# Side-chain replacements in a minibinder against a cyanobacterial DNA polymerase subunit beta

The target was DNA polymerase subunit beta from Cyanobacteriota, and its sequence may represent a single domain. The site comprised a largely polar loop, the hydrophobic start of the following helix, and a nearby strand flanked by charged residues.

Target sequence: MTTEISDRTSNESHYRQIYHRLGTTPEQLAQFCQRWQIVELSLFGSILRDDFNMNSDVDLLVTFKPNHSWGLEFIQMREQLSTLFNRPVDLMTRQSIINSPNILRRENILDSAEVIYVQKLEFILSQES

Starting sequence of the 68-residue helical minibinder: PVEEKREVVEVLQVILIALKALLDKLEEVYGKEAPITQMARKIHDDVFLIFADADREANKAERRAANQ

Predicted starting complex, target first:
């Protein structure tokens, strides 16, 4: 009964491996997401698989606050994420995937996506906890 | 063609600039909750989704061309 209760290490190791692959920290990613009013950020694609390598993109699924004011800033956001991860970024909105007529692609992406950042929607403005 | 995909994005940028200006004016004149303002918000948001997808496609094409 030495350490089973202490570690939950498989989840922590998985999370740590993901951030290692991303080349950033949870704190840095959270600061980015807060700056850009991102409510949820998910990974999909090769970064979650064994074939991830130094030539791989980072595939991201983003959800913004309702009634966000972003327009042209989307390109800037993608470029800043690419700088943060030191890799090309393929940035898609969750709504765009939900609206996609390609059912198989839509379900494959949505079913495989892994959330790496989420912020409480009802407290986004306060951030008090 | 890569250049044509980026040109689509550039046209969408012009449209978004105009729609943001329209939204700002409608909010000022009629308020955020007025039906005309809400209708324009929906149009802006739908155009933004088209723009984001077009930028993704152009970006992918540009990266592939750079790797040749």
């Amino acid at each position: 009964m030495t350490t089973e209760i202490s570690d939950r290490t498989s989840n922590e190791s998985h999370y740590r491996q993901i951030y290692h692959r991303l080349g950033t920290t949870p704190e840095q990613l959270a600061q980015f997401c807060q700056r850009w009013q991102i409510v949820e950020l998910s990974l999909f694609g090769s970064i979650l698989r064994d074939d991830f390598n130094m030539n791989s993109d980072v595939d991201l699924l983003v959800t913004f606050k309702p009634n966000h004011s972003w327009g042209l800033e989307f390109i800037q956001m993608r470029e800043q994420l690419s700088t943060l991860f030191n890799r090309p970024v393929d940035l898609m909105t969750r709504q765009s995937i939900i609206n996609s007529p390609n059912i198989l692609r839509r379900e494959n992406i949505l079913d495989s996506a892994e959330v790496i950042y989420v912020q409480k929607l009802e407290f986004i403005l306060s951030q008090e906890s | 063609p890569v250049e044509e995909k980026r040109e689509v994005v550039e046209v969408l940028q012009v449209i978004l600039i105009a729609l943001k200006a329209l939204l700002d004016k409608l909010e000022e004149v009629y308020g955020k909750e007025a039906p005309i303002t809400q209708m324009a918000r929906k149009i802006h948001d739908d155009v933004f989704l088209i723009f984001a997808d077009a930028d993704r496609e152009a970006n992918k094409a540009e990266r592939r061309a750079a790797n040749q």

The binder's first helix met target G71 and L72, while its second ran across target W70, F74 and I75 toward R78, D90 and D57. Each variant was compared with the parent sequence, meaning the best design at that point. All structures and outcomes here were predicted by computation, and none was checked by experiment.

## F48Y+R56L+R63K

These replacements lay on the second helix. Binder F48 had rested against target W70, F74 and T93, R56 had paired with target D90 and touched M92, and R63 had paired with target D57 beside P88. In silico, the variant's affinity declined relative to the parent sequence.

No reliable binding pose emerged. Losing the D90 salt bridge may have contributed, but the three effects could not be separated.

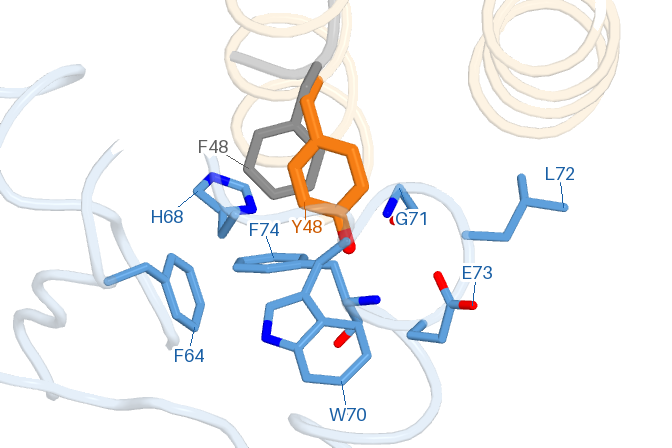
F48Y laid onto the parent's pose near target W70, G71 and F74, with the old side chain gray, the new one orange and target residues blue. These views use one predicted model apiece and draw its polar contacts as dashes; the text goes by what most predictions agree on, which may be fewer bonds.

## K20Y+R41Y

Binder K20, on the first helix, had grazed target S69, and R41, on the second, had grazed target N67 and H68. Were the binder to take on both tyrosines, the predicted result would be essentially no change in binding. The parent sequence was retained.

Y20 lay against target S69 and hydrogen-bonded to the backbone of W70 and G71. Y41 met target N67, and binder L49 reached target T93. The added contacts brought no evident benefit.

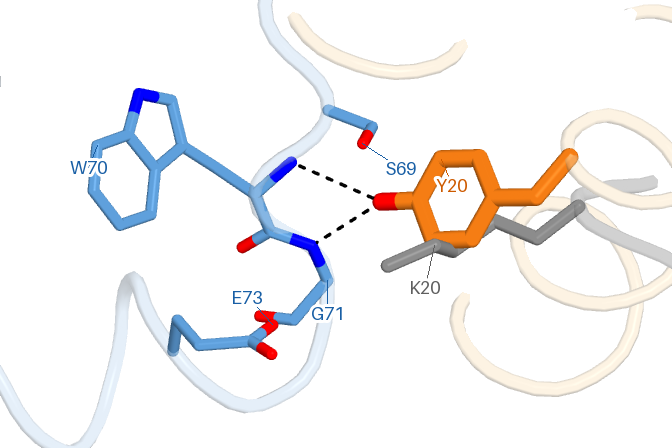
K20Y beside target S69, W70 and G71.

## K20R+A52L+R63A

Binder K20 had skimmed target S69, A52 on the second helix had sat against target F74, and R63 had formed a salt bridge with target D57. Bearing these replacements, the binder was predicted to bind less strongly.

The complex could not be modelled with confidence. A bulkier residue against F74 and the loss of a charge pair were both plausible causes.

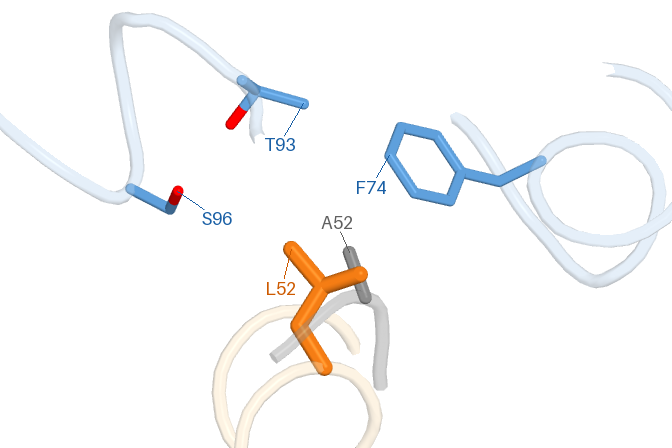
A52L near target F74, T93 and S96.

## L16I+F51W

Binder L16, on the first helix, had touched target G71, and F51, on the second, had touched target G71 and I75. The pair was expected to strengthen the complex and entered the parent sequence.

I16 now reached target L72 as well as G71, while W51 covered target L72, F74 and I75. Binder R41 gained hydrogen bonds to target S69 and the N67 backbone, and binder D45 also bonded to S69. Binder R6 no longer sat near the like-charged target R78, though binder A52 and D55 lost some packing. Fuller coverage of the hydrophobic patch and a better hold on the loop probably helped, but neither replacement was tested alone.

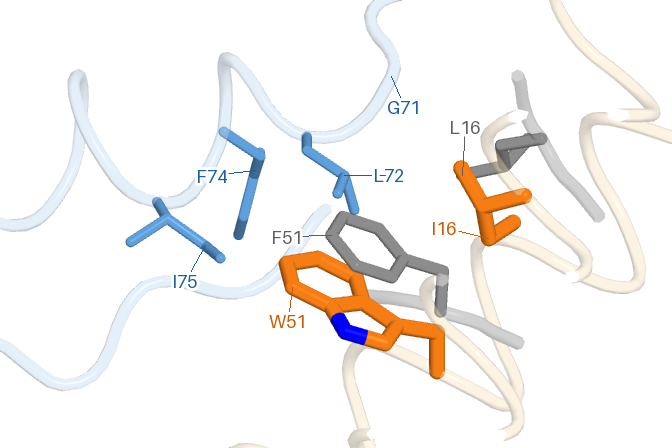
L16I+F51W against target G71, L72, F74 and I75.

## L23Y+R56V

Binder L23, on the first helix, had only brushed target S69. R56 had lain over target D90 and M92, pairing with the aspartate. The predictions made this variant likely a major setback.

Its pose was uncertain. This parent may have depended on the D90 salt bridge, or tyrosine may have crowded the loop.

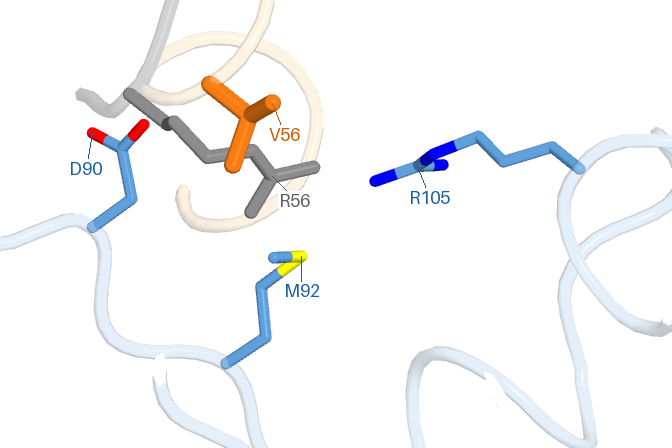
R56V near target D90, M92 and R105.

## Q13M+F48T

Binder Q13, on the first helix, had contacted target L72, and F48 had contacted target F74. The variant's computed affinity fell below that of the parent sequence.

M13 still met L72, and T48 touched target G71 and F74. Although those partners were kept, threonine offers much less hydrophobic surface than phenylalanine, a possible cause that could not be separated from Q13M.

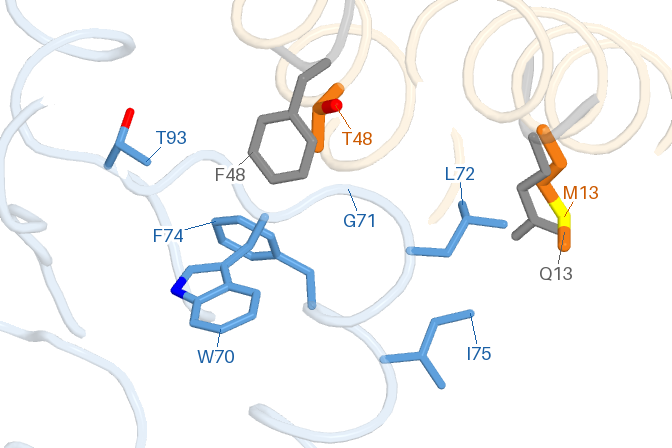
Q13M+F48T with target G71, L72 and F74.

## F48V+R56W+R63A

Binder F48 had leaned on target F74, while R56 and R63 had formed salt bridges with target D90 and D57, respectively. Were the binder to adopt all three replacements, the expected result would be a large loss of binding.

No dependable pose was found. Shrinking a central aromatic residue while removing both charge pairs probably took away too much at once, and tryptophan may also have fitted poorly.

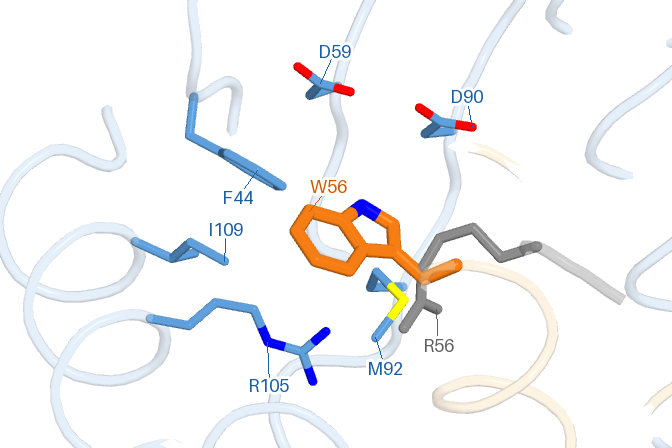
R56W among target D90, M92, R105 and I109.

## Q38N+R56H

Binder Q38, on the second helix, had made marginal contact with target N67, and R56 had engaged target D90 and M92 close to R105. With these replacements, the binder was predicted to hold the target more weakly.

N38 had no lasting contact. H56 lay against target R105 and hydrogen-bonded to it, while binder R41 lost its bond to target S69. The new interaction apparently did not make up for those surrendered.

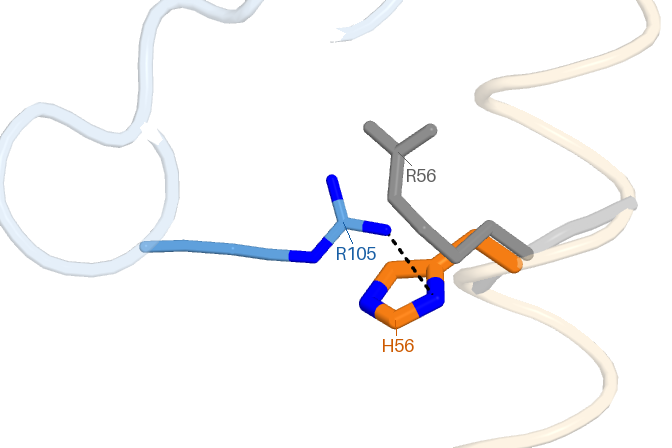
R56H beside target R105, with the old binder laid onto the new pose.

## L23V+R41N

Binder L23 had lain at the edge of target S69, whereas R41 had hydrogen-bonded to that serine and to the target's N67 backbone. The combination was expected to weaken the complex severely.

The binder could not be placed reliably. Asparagine was perhaps too short to maintain the loop contacts of this parent, although L23V may have contributed.

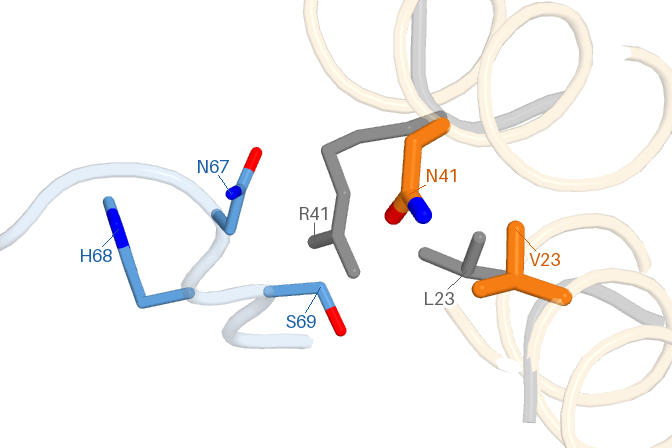
L23V+R41N near target N67, H68 and S69.

## Q13E+L49Y+N59Y

Binder Q13 had touched target L72. On the second helix, L49 had rested on target S96 and N59 had grazed target R78. As modelled, the variant was likely a wash, and it was not carried forward.

E13 stayed on L72, Y49 lay against target T93 and Q95, and Y59 only skimmed target R78, P88 and V89. The individual effects may have been small or may have cancelled.

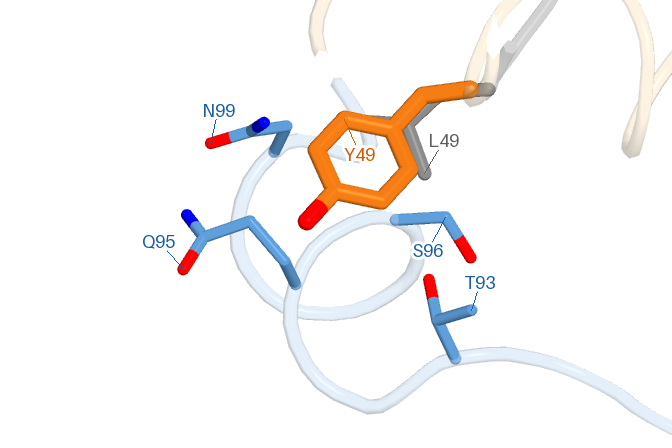
L49Y beside target T93, Q95 and S96.

## D45N

Binder D45, on the second helix, had hydrogen-bonded to target S69. In silico, the D45N variant's affinity dropped far below that of the parent sequence.

There was no trustworthy pose to inspect. Asparagine is nearly the same size as aspartate, so the charged carboxylate, a stronger hydrogen-bond acceptor, seemed important to how this parent held the loop.

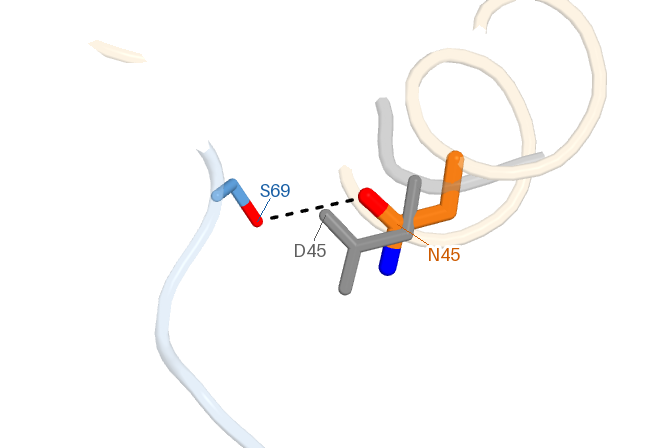
D45N beside target S69.

## R41S

Binder R41 had lain along target N67, bonding to its backbone and to target S69. Were the binder to take on R41S, the predicted result would be a steep loss of binding.

The binding geometry was left uncertain. This single replacement suggested that the parent relied on arginine's reach and hydrogen-bond donors at the loop.

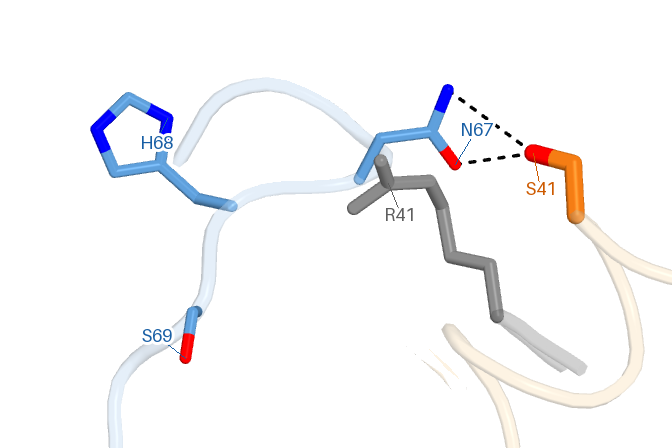
R41S near target N67, H68 and S69.

## Q13M+R41H

Binder Q13 had met target L72, and R41 had held target N67 and S69. Bearing both replacements, the binder was predicted to bind far less strongly.

Again no convincing pose emerged. Histidine probably could not span the distance that arginine had, consistent with R41S, though a cost from Q13M remained possible.

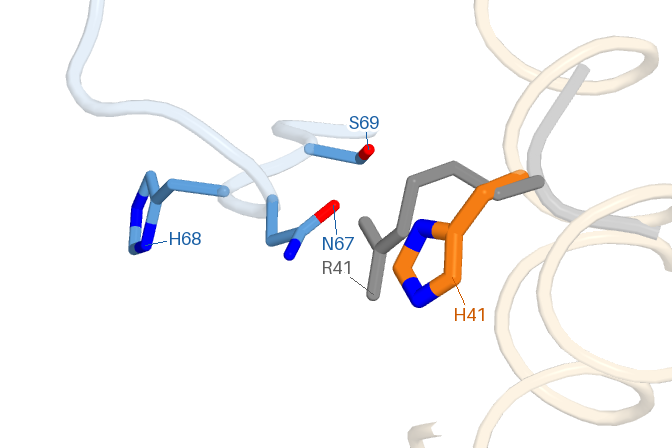
R41H laid onto the parent's pose beside target N67, H68 and S69.

## D45N+L49Y+R56V

Binder D45 had bonded to target S69, L49 had touched target S96, and R56 had paired with target D90 near the positively charged R105. Together, the replacements were expected to strengthen the complex, and all three joined the parent sequence.

N45 hydrogen-bonded to the backbone of target P66 and H68. Y49 bonded to target H68, lay across T93, Q95 and S96, and made a backbone hydrogen bond with S96. V56 kept contact with target D90 and M92 without placing a like charge near R105. Binder F48 also gained target F64, H68 and G71.

Each replacement had already appeared in a neutral or much poorer variant. Their joint success suggested a rearranged interface in which asparagine's ability to donate hydrogen bonds became useful.

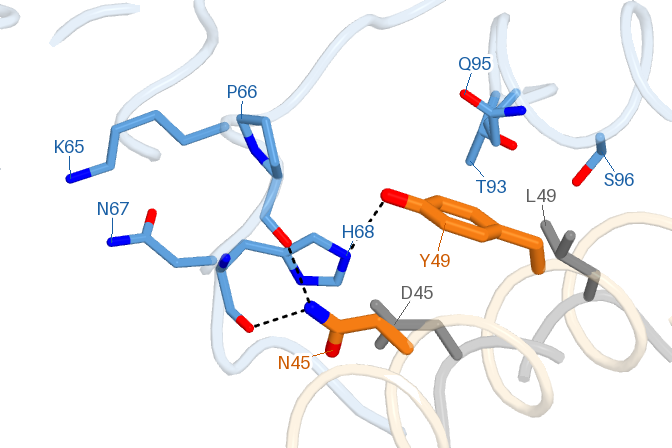
D45N and L49Y with target P66, H68, T93, Q95 and S96.

## Q38R+H44Y

On the second helix, binder Q38 had lacked a steady partner, and H44 had lightly touched target S69, W70 and G71. By the predictions, this pair was likely a serious setback.

R38 found no stable partner either. Y44 bonded to the backbone of target W70, but binder N45 lost its hold on target P66 and H68. The larger ring may have displaced the loop, although the added charge could also have mattered.

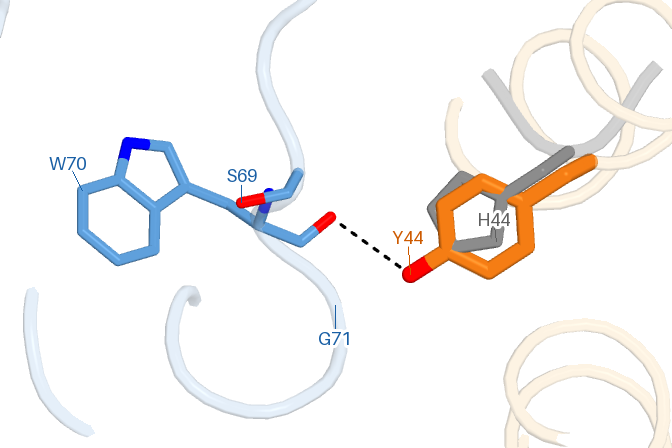
H44Y beside target S69, W70 and G71.

## R41N+W51N

Binder R41 had contacted target N67 and S69, and W51 had covered target L72, F74 and I75. The variant's computed affinity was about on par with the parent sequence, which stayed in place.

N41 had no persistent contact, and N51 only brushed target G71 and I75. Binder N45 traded its bonds to the loop backbone for another to target H68, and binder D53 bonded to target S96. These contacts did not readily explain the tolerance, but R41 appeared less critical than in the previous parent.

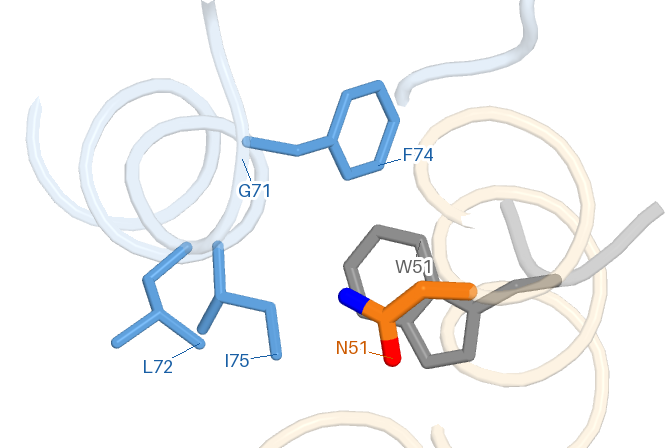
W51N near target G71, L72, F74 and I75.

## A52L

Binder A52 had sat against target F74. Were leucine to take its place, the expected result would be a loss of binding.

L52 touched target M92 as well as F74, but binder N45 lost its bond to target P66 and its packing against H68, and binder F48 lost target F64. The extra bulk probably nudged the helix away from the loop.

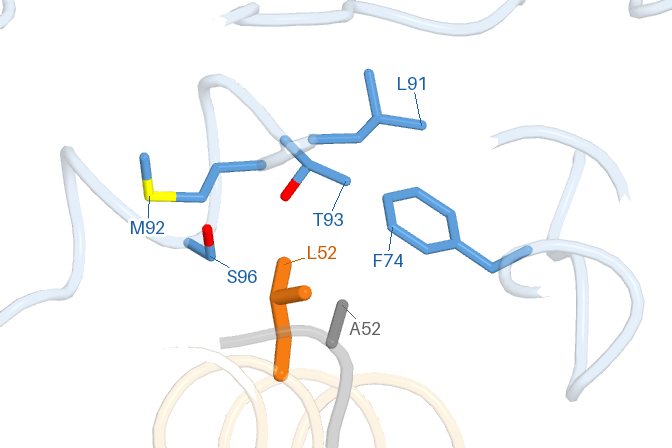
A52L among target F74, M92 and T93.

## D55Y

Binder D55, on the second helix, had formed a salt bridge with target R78. Bearing D55Y, the binder was predicted to bind more strongly, and this variant became the parent sequence.

Y55 lay against target F74, I75 and R78. Extending the aromatic cover of the hydrophobic patch apparently outweighed losing both the original salt bridge and that between binder D53 and target R105.

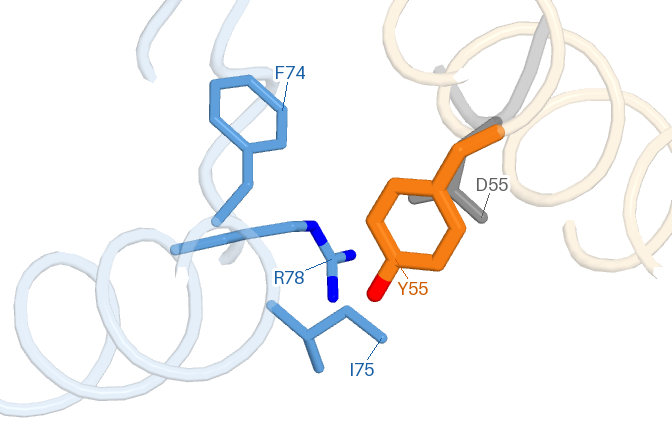
D55Y against target F74, I75 and R78.

## I17V+A40I

Binder I17, on the first helix, had touched target L72, while A40, on the second, had made no consistent target contact. The pair was expected to strengthen the complex and was carried forward.

V17 remained on L72, and I40 still had no steady target partner. Binder R41 regained its bond to the target's N67 backbone, and binder D53 paired with target R105 again. A shift in helix packing was possible, but the replaced residues' own contacts did not explain the gain.

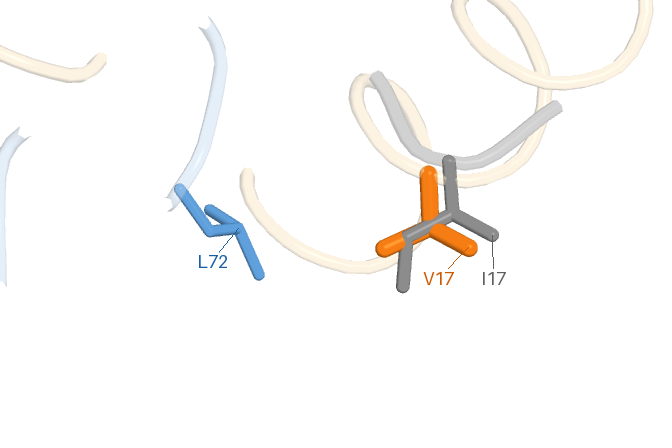
I17V beside target L72.

## L16I+I17V+A40I+D45N+L49Y+F51W+D55Y+R56V

The best design overall combined these replacements. It was predicted to bind far better than the starting design, and its interface was modelled with confidence.

Final sequence: PVEEKREVVEVLQVIIVALKALLDKLEEVYGKEAPITQMIRKIHNDVFYIWADAYVEANKAERRAANQ

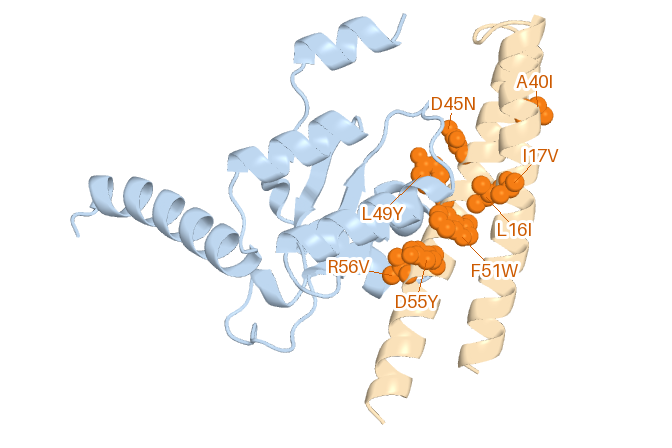
The final complex, with the target pale blue, the binder pale orange and side chains that differ from the start as orange spheres.

## What the predictions favored

The second helix carried most of the interface. The predictions favored aromatic residues at binder positions 48, 51 and 55, around target F74 and its hydrophobic neighbors, with a small alanine at 52. The evidence was clearest for Y55 and A52, and weaker for W51, which one variant lost without a net penalty. Binder Q13 and V17 added first-helix contact with target L72.

At the target's P66–S69 loop, the favored side chains were hydrogen-bond donors: binder R41, N45 and Y49, the last also covering target T93 and Q95. N45 was beneficial only in the company of Y49 and the compact, uncharged V56, which ended against target M92. At the charged edge, binder D53 and E57 paired with target R105, and binder R63 with target D57 and D90.

The predictions disfavored leucine at binder position 52, the combinations that replaced F48, and Q38R+H44Y. They also argued against changing the loop-binding residues at binder positions 41 or 45 without supporting contacts elsewhere.